Side-chain recognition between a minibinder and a Gloeobacter acetyltransferase

The starting design was a 94-residue minibinder set against a GCN5-related N-acetyltransferase from Gloeobacter. All structures and binding changes described here came from computed assessments of predicted interfaces, not from measurement.

Target sequence: MKGLPEGYHLRGGKAQDRRLLRRFLLALFAEQWPGQTAARSVDGLLARVFDLRLTPLWWVMQGSEAIGCLWLGRAWDQFSGTQNSYIHLLYVQPEHRRRGIGRFLIEWASEIARDQGDSQLTLQSLPENTPALSLYRAMGFQTRALFLTKTL

Starting design: DEIQVIEIKSAANLRRRLRKALKKLSPKRRREQEARALRIYRRKAKKFPGETAFLYVHVWDDDDLEGDDRVQSLISIFFAADKAGRKSIKSAAQ

Co-folded model of the target and the binder:
Amino acid sequence: MKGLPEGYHLRGGKAQDRRLLRRFLLALFAEQWPGQTAARSVDGLLARVFDLRLTPLWWVMQGSEAIGCLWLGRAWDQFSGTQNSYIHLLYVQPEHRRRGIGRFLIEWASEIARDQGDSQLTLQSLPENTPALSLYRAMGFQTRALFLTKTL
Amino acid sequence: DEIQVIEIKSAANLRRRLRKALKKLSPKRRREQEARALRIYRRKAKKFPGETAFLYVHVWDDDDLEGDDRVQSLISIFFAADKAGRKSIKSAAQ
């Protein structure tokens, strides 16, 4: 696999990184839904999903600063009837985008997923997130299904 | 709980290094993981003839499990396409 750009390095996640992951999740939510508070949603997600045994983390570092995150897990796929690898978070801080960091993290996740015996790597993305969708299509992702909601 | 990234140059080298890295697993589970890792290595090495592999291994205790399942592992094998790739993969153990 091709490496990270000069000045960046990868490190594995640790249990104390839960607070750092929370900050990255809040940053993503603020970007996707400006003007909405997300703390309750983020804290609920972390409480139910965060487990480094089952949901490993990797950080892209610039010096001592974390600027990118991959939070990987597995999810049941009702269409195949199997567990597939699932990206809970792929986030690169805006200032560090378009440098191949997102591509590196997807390749890293793909090798982990393949080596776990999963036949698919899956994620969810908002349809209006065009830059991310362009990256995902370039990396071989295809739309499988639509997640539809109705307000009650 | 320990993450290691180990440079691997051959199947024999992989088996030797993995046996050491997985010493906390039961003999049965260690043999299963070694066999699986060898299959992965041989499959990937065909695509990268003559290239060095990197064994990523994470071993941890799971307090919620007992017996043979208490010690868990995640194993993956990476091949770098360039010098930056070698550096990036190696840094994952930092």

The binder's third strand paired with target Met1 and laid Phe78 against Met1, Trp108, Glu111 and Ile112. Binder Tyr56, Ile89 and Ala92 also gathered around target Trp108. The binder's second helix offered Arg43 and Lys44 to an acidic patch formed by target Glu111 and Asp115, while its third helix followed the target's N-terminal segment. Each variant was made from, and compared with, the best design so far, called the template.

1. I89T, in the third helix, sharply reduced predicted binding. Ile89 had rested against target Met1 and Trp108, and the threonine variant could not be placed with confidence. A shorter, polar side chain probably covered this nonpolar surface poorly.

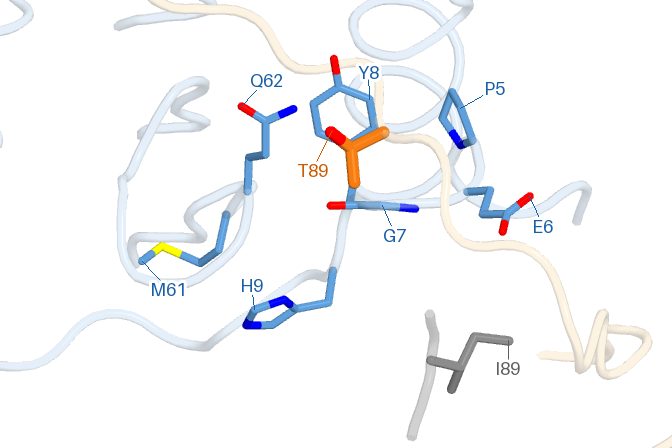
I89T laid onto the template's pose near target Tyr8, His9 and Met61, with the old side chain gray, the new one orange and target residues blue. In every panel, a dashed line is a polar contact in that particular model; the text follows the consensus of the predictions, so the two can differ.

2. With S88E, predicted affinity was far lower. Ser88, in the same helix, had hydrogen-bonded to the backbone of target Leu4 and nestled against Leu4 and Phe104. No reliable pose emerged, suggesting that this close approach suited a small hydrogen-bond donor.

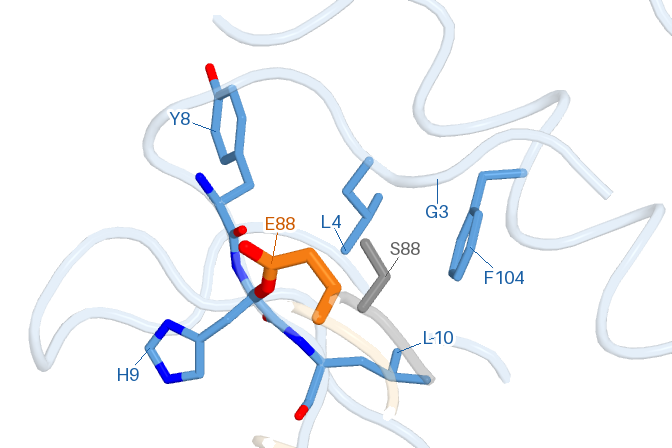
S88E with target Leu4, Leu10 and Phe104.

3. A80R, in the third strand, ranked lower. Ala80 had only grazed target Met1, whereas Arg80 and binder Asp82 both formed backbone hydrogen bonds with it. However, binder Ala81 lost its hold on Met1, and Phe78 left target Ile112. The rearrangement apparently cost more than it supplied.

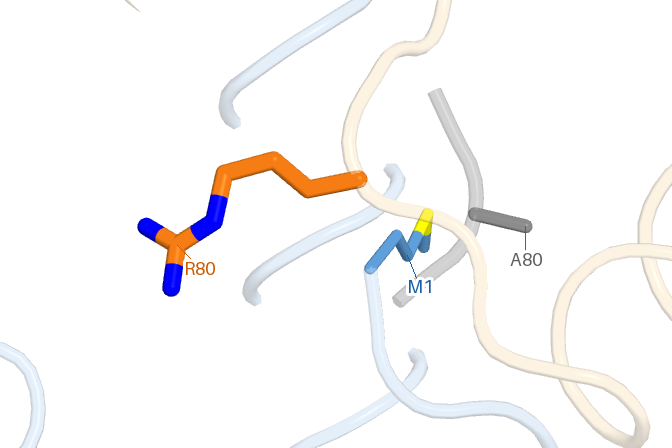
A80R beside target Met1.

4. K44R, in the second helix, improved predicted binding and gave a new template. Arginine kept the salt bridges to target Glu111 and Asp115, and its broad charged group may have spanned them well. Yet it also approached the like charge of target Arg114, and binder Ala92 lost a backbone bond to target Leu10, so the contacts did not clearly explain the gain.

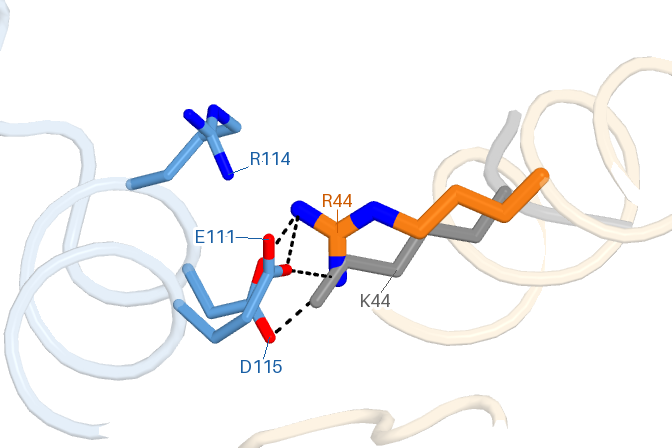
K44R with target Glu111, Arg114 and Asp115.

5. R44K, H58R and A84S together increased predicted affinity, and all three were carried forward. The restored lysine held both salt bridges without crowding target Arg114, although binder Arg43 now lay near that residue. In the second strand, Arg58 reached the backbone of target Leu52, where histidine had made no lasting contact. Ser84, in the third helix, hydrogen-bonded to the backbone of target Gly3 as binder Asp82 let go, and binder Gln94 gained a bond to target His9. No single edit could be credited.

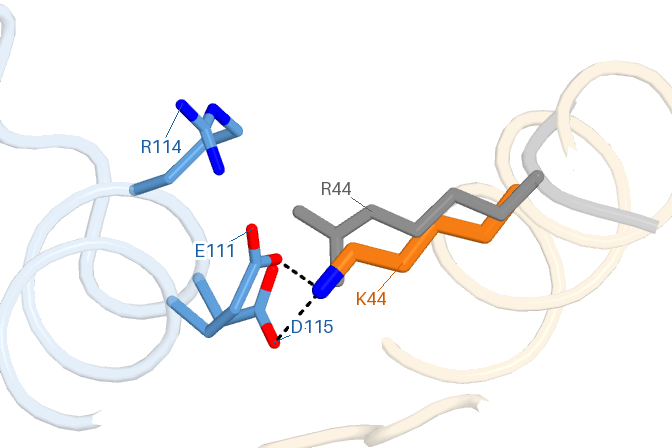
R44K with target Glu111, Arg114 and Asp115.

6. The variant carrying I40L, K44L and A81K ranked far lower and had no dependable pose. Ile40 had touched target Asp115, Lys44 had bridged the acidic patch, and Ala81 had paired with target Met1. Leucine cannot form salt bridges, which made K44L a plausible but unproven cause.

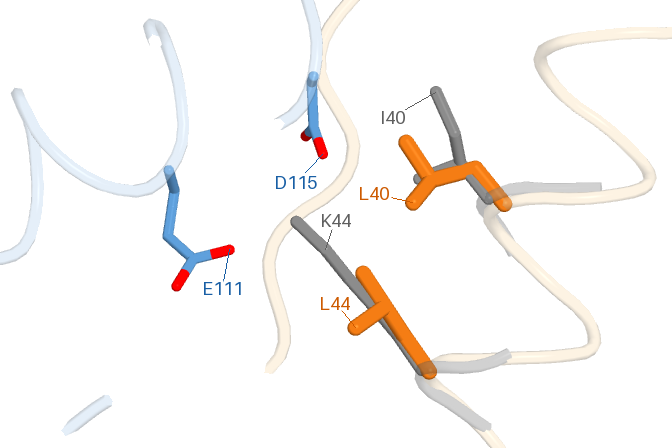
K44L and I40L laid onto the template's pose, with target Glu111 and Asp115.

7. R58W left predicted binding essentially unchanged, and the template kept arginine. The hydrogen bond to the backbone of target Leu52 gave way to packing against Leu52 and Arg53, apparently an even exchange.

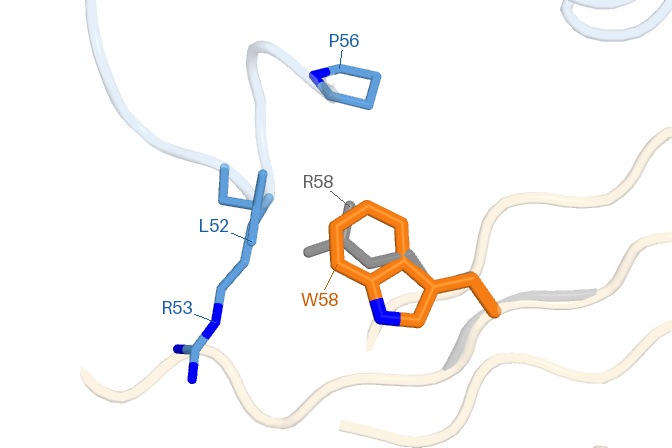
R58W with target Leu52, Arg53 and Pro56.

8. Predicted affinity decreased steeply with K44N, W60E and L74Y. Besides the Lys44 salt bridges, the template had set the loop residue Trp60 against target Arg53 and the third-strand residue Leu74 against target Gln116. The variant's placement was uncertain, and lost charge, lost aromatic surface or added bulk could each have contributed.

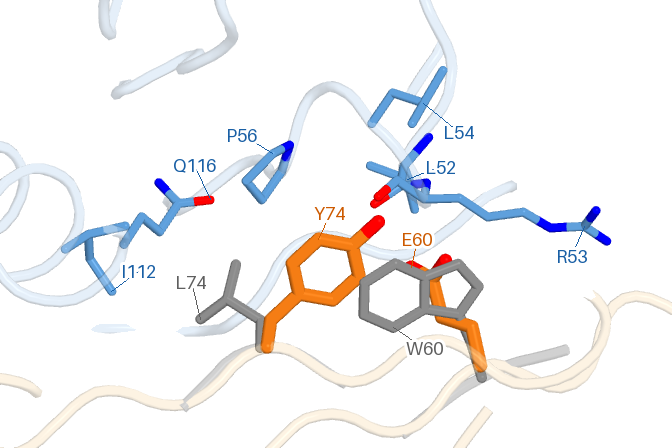
L74Y and W60E laid onto the template's pose, with target Arg53, Pro56, Ile112 and Gln116.

9. D61N, L74K and S88R were predicted to weaken binding greatly, and no convincing complex resulted. Asp61 had only brushed target Arg53, so the other edits seemed likelier causes. Lysine put a charge at a packing position, and arginine replaced the compact serine beside target Leu4 and Phe104.

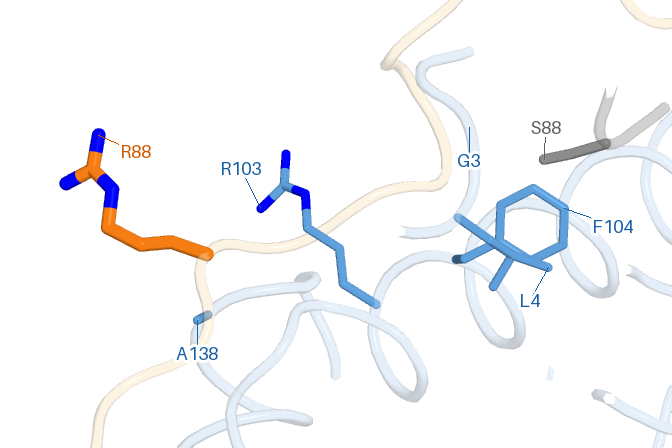
S88R laid onto the template's pose, with target Gly3, Leu4, Arg103 and Phe104.

10. R58E, A81T and S84A ranked about level with the template, which was retained. Glu58 and Ala84 gave up hydrogen bonds to target Leu52 and Gly3, respectively. In the loop after the third strand, Thr81 kept the backbone pairing with target Met1 and added a hydrogen bond to it. Either the changes offset one another or these bonds mattered little.

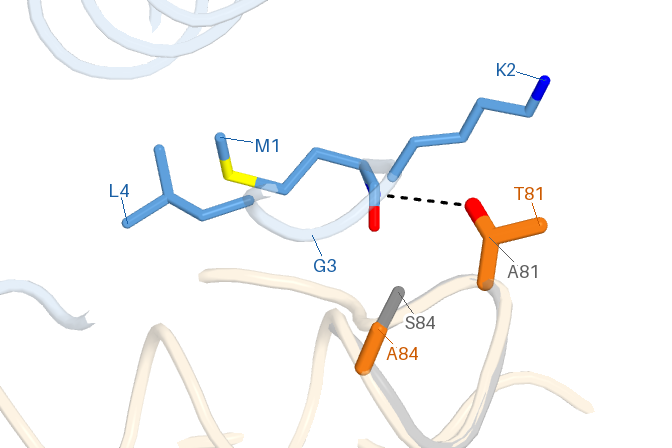
A81T and S84A with target Met1, Lys2, Gly3 and Leu4.

11. Combining K44F, D82N and A92I made predicted affinity much lower, with the pose unresolved. Asp82 had been marginal to the interface, but Ala92, in the third helix, had fitted against target Leu10 and Trp108. Isoleucine may have been too large there, while phenylalanine removed the charge facing the acidic patch.

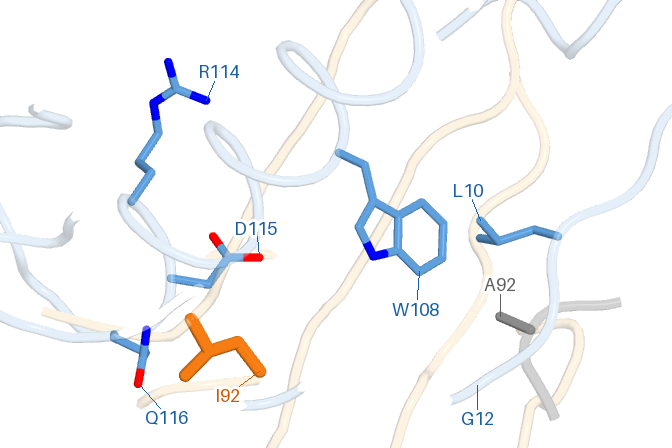
A92I laid onto the template's pose, with target Leu10, Gly12 and Trp108.

12. R36N, D63Q and I89L reduced predicted binding. In the second helix, Asn36 lost arginine's hydrogen bond to the backbone of target Asp115, while position 63 remained peripheral. Leu89 still met target Trp108 but no longer Met1, hinting that shape mattered there as well as hydrophobicity. Binder Ser88 also lost its packing against target Leu4, and Gln94 its bond to target His9.

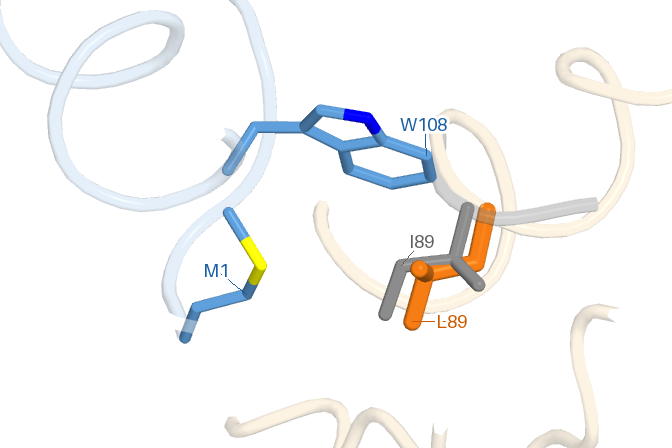
I89L with target Met1 and Trp108.

13. K44V, S76N and S88A ranked far lower and yielded no trustworthy pose. Ser76, in the third strand, had hydrogen-bonded to target Asp115 and the backbone of Glu111, so two edits disturbed the acidic patch's partners together. Alanine at 88 stayed small but lacked a hydroxyl. Their separate costs could not be distinguished.

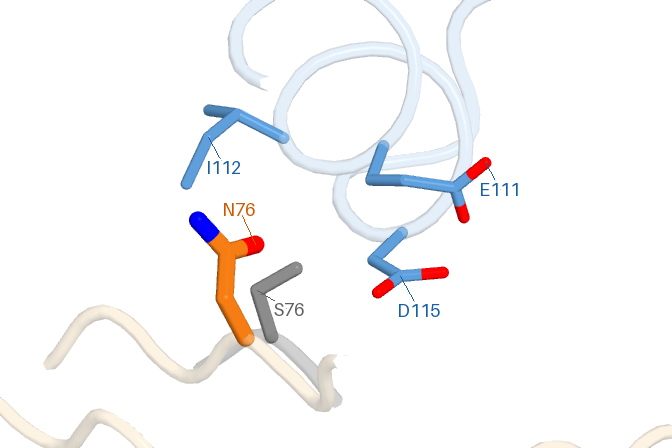
S76N laid onto the template's pose, with target Glu111, Ile112 and Asp115.

14. After D63P, predicted affinity stayed about the same, and the edit was not kept. This loop position went from skimming target Arg53 to resting against it, with no evident benefit.

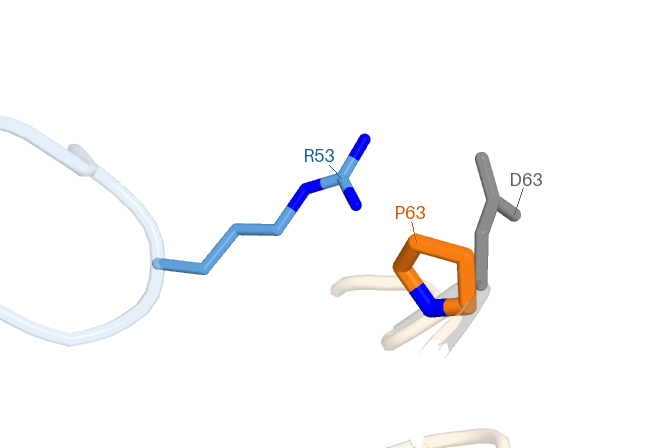
D63P beside target Arg53.

15. R58K, S76A and F78I decreased predicted affinity. Lys58 preserved the bond to target Leu52, but Ala76 lost the hydrogen bonds to target Glu111 and Asp115. Ile78 reached target Met1 and Trp108 but not Glu111 or Ile112, and binder Ile89 slipped off Met1. A new backbone bond from binder Ile75 to target Gln116 apparently did not make up for these losses.

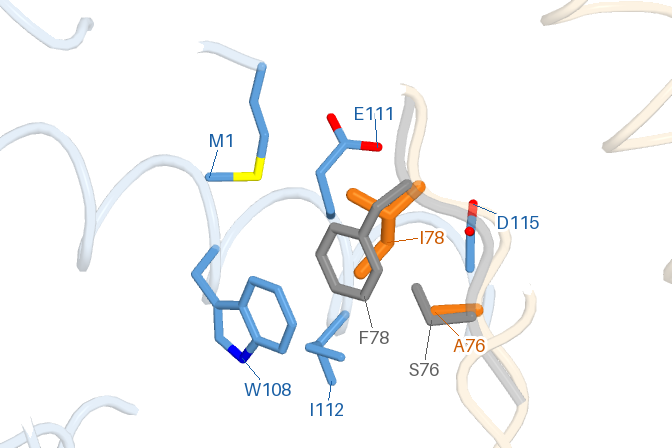
F78I and S76A with target Met1, Trp108, Glu111, Ile112 and Asp115.

16. With Y56E, S84K and Q94I, predicted binding was greatly reduced and no clear pose remained. Tyr56, in the second strand, had hydrogen-bonded to target Trp58 and lain against both Trp58 and Trp108, probably a poor setting for a carboxylate. The other edits replaced residues bonded to target Gly3 and His9 and may have added to the loss.

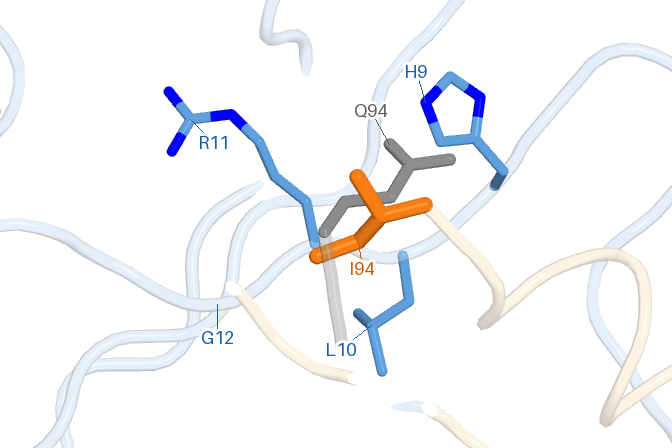
Q94I with target His9, Leu10, Arg11 and Gly12.

17. F48H, S73P and A81K were predicted to strengthen binding and entered the template. Lys81 kept the backbone pairing with target Met1 and packed against Met1 as well as Lys2. Loop positions 48 and 73 made no persistent target contact before or after, though they might have altered the binder's shape. Elsewhere, binder Ile3 met target Gly12, Trp60 gained target Leu52, and Arg58 moved its hydrogen bond to target Gly13. Binder Arg43 also drew away from target Arg114. The gain belonged to the set, but it suggested that A81K had not by itself caused the loss in variant 6.

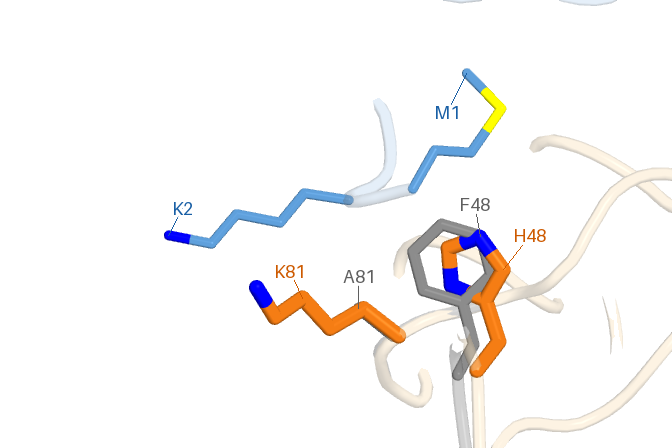
A81K and F48H with target Met1 and Lys2.

Variant 17 was the best design overall and ranked far higher than the start, with a confidently predicted interface. It carried F48H, H58R, S73P, A81K and A84S.

Final design: DEIQVIEIKSAANLRRRLRKALKKLSPKRRREQEARALRIYRRKAKKHPGETAFLYVRVWDDDDLEGDDRVQPLISIFFAKDKSGRKSIKSAAQ

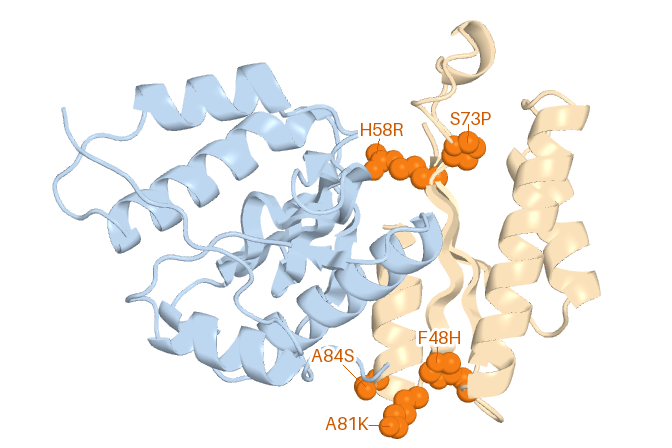
The final complex, with the target pale blue, the binder pale orange and side chains that differ from the start as orange spheres.

The predictions favored a fitted nonpolar cover over target Trp108 and Met1, with aromatic rings at binder positions 56 and 78, isoleucine at 89 and a small residue at 92. At target Glu111 and Asp115, they favored lysine or arginine at binder position 44 and a hydrogen-bonding serine at 76. Along the target's N-terminal segment, they favored serine at binder position 88 and backbone pairing through 79 and 81. Of these side-chain preferences, only those at 44, 88 and 89 were probed by single edits, and the rest were inferred from combinations.

Binder positions 58, 63 and 81 tolerated varied side chains and offered room for adjustment. The changes to avoid, by these predictions, were threonine at 89, replacement of Ser88, arginine at 80 and loss of the positive charge at 44, which accompanied a large predicted drop in every combination that included it.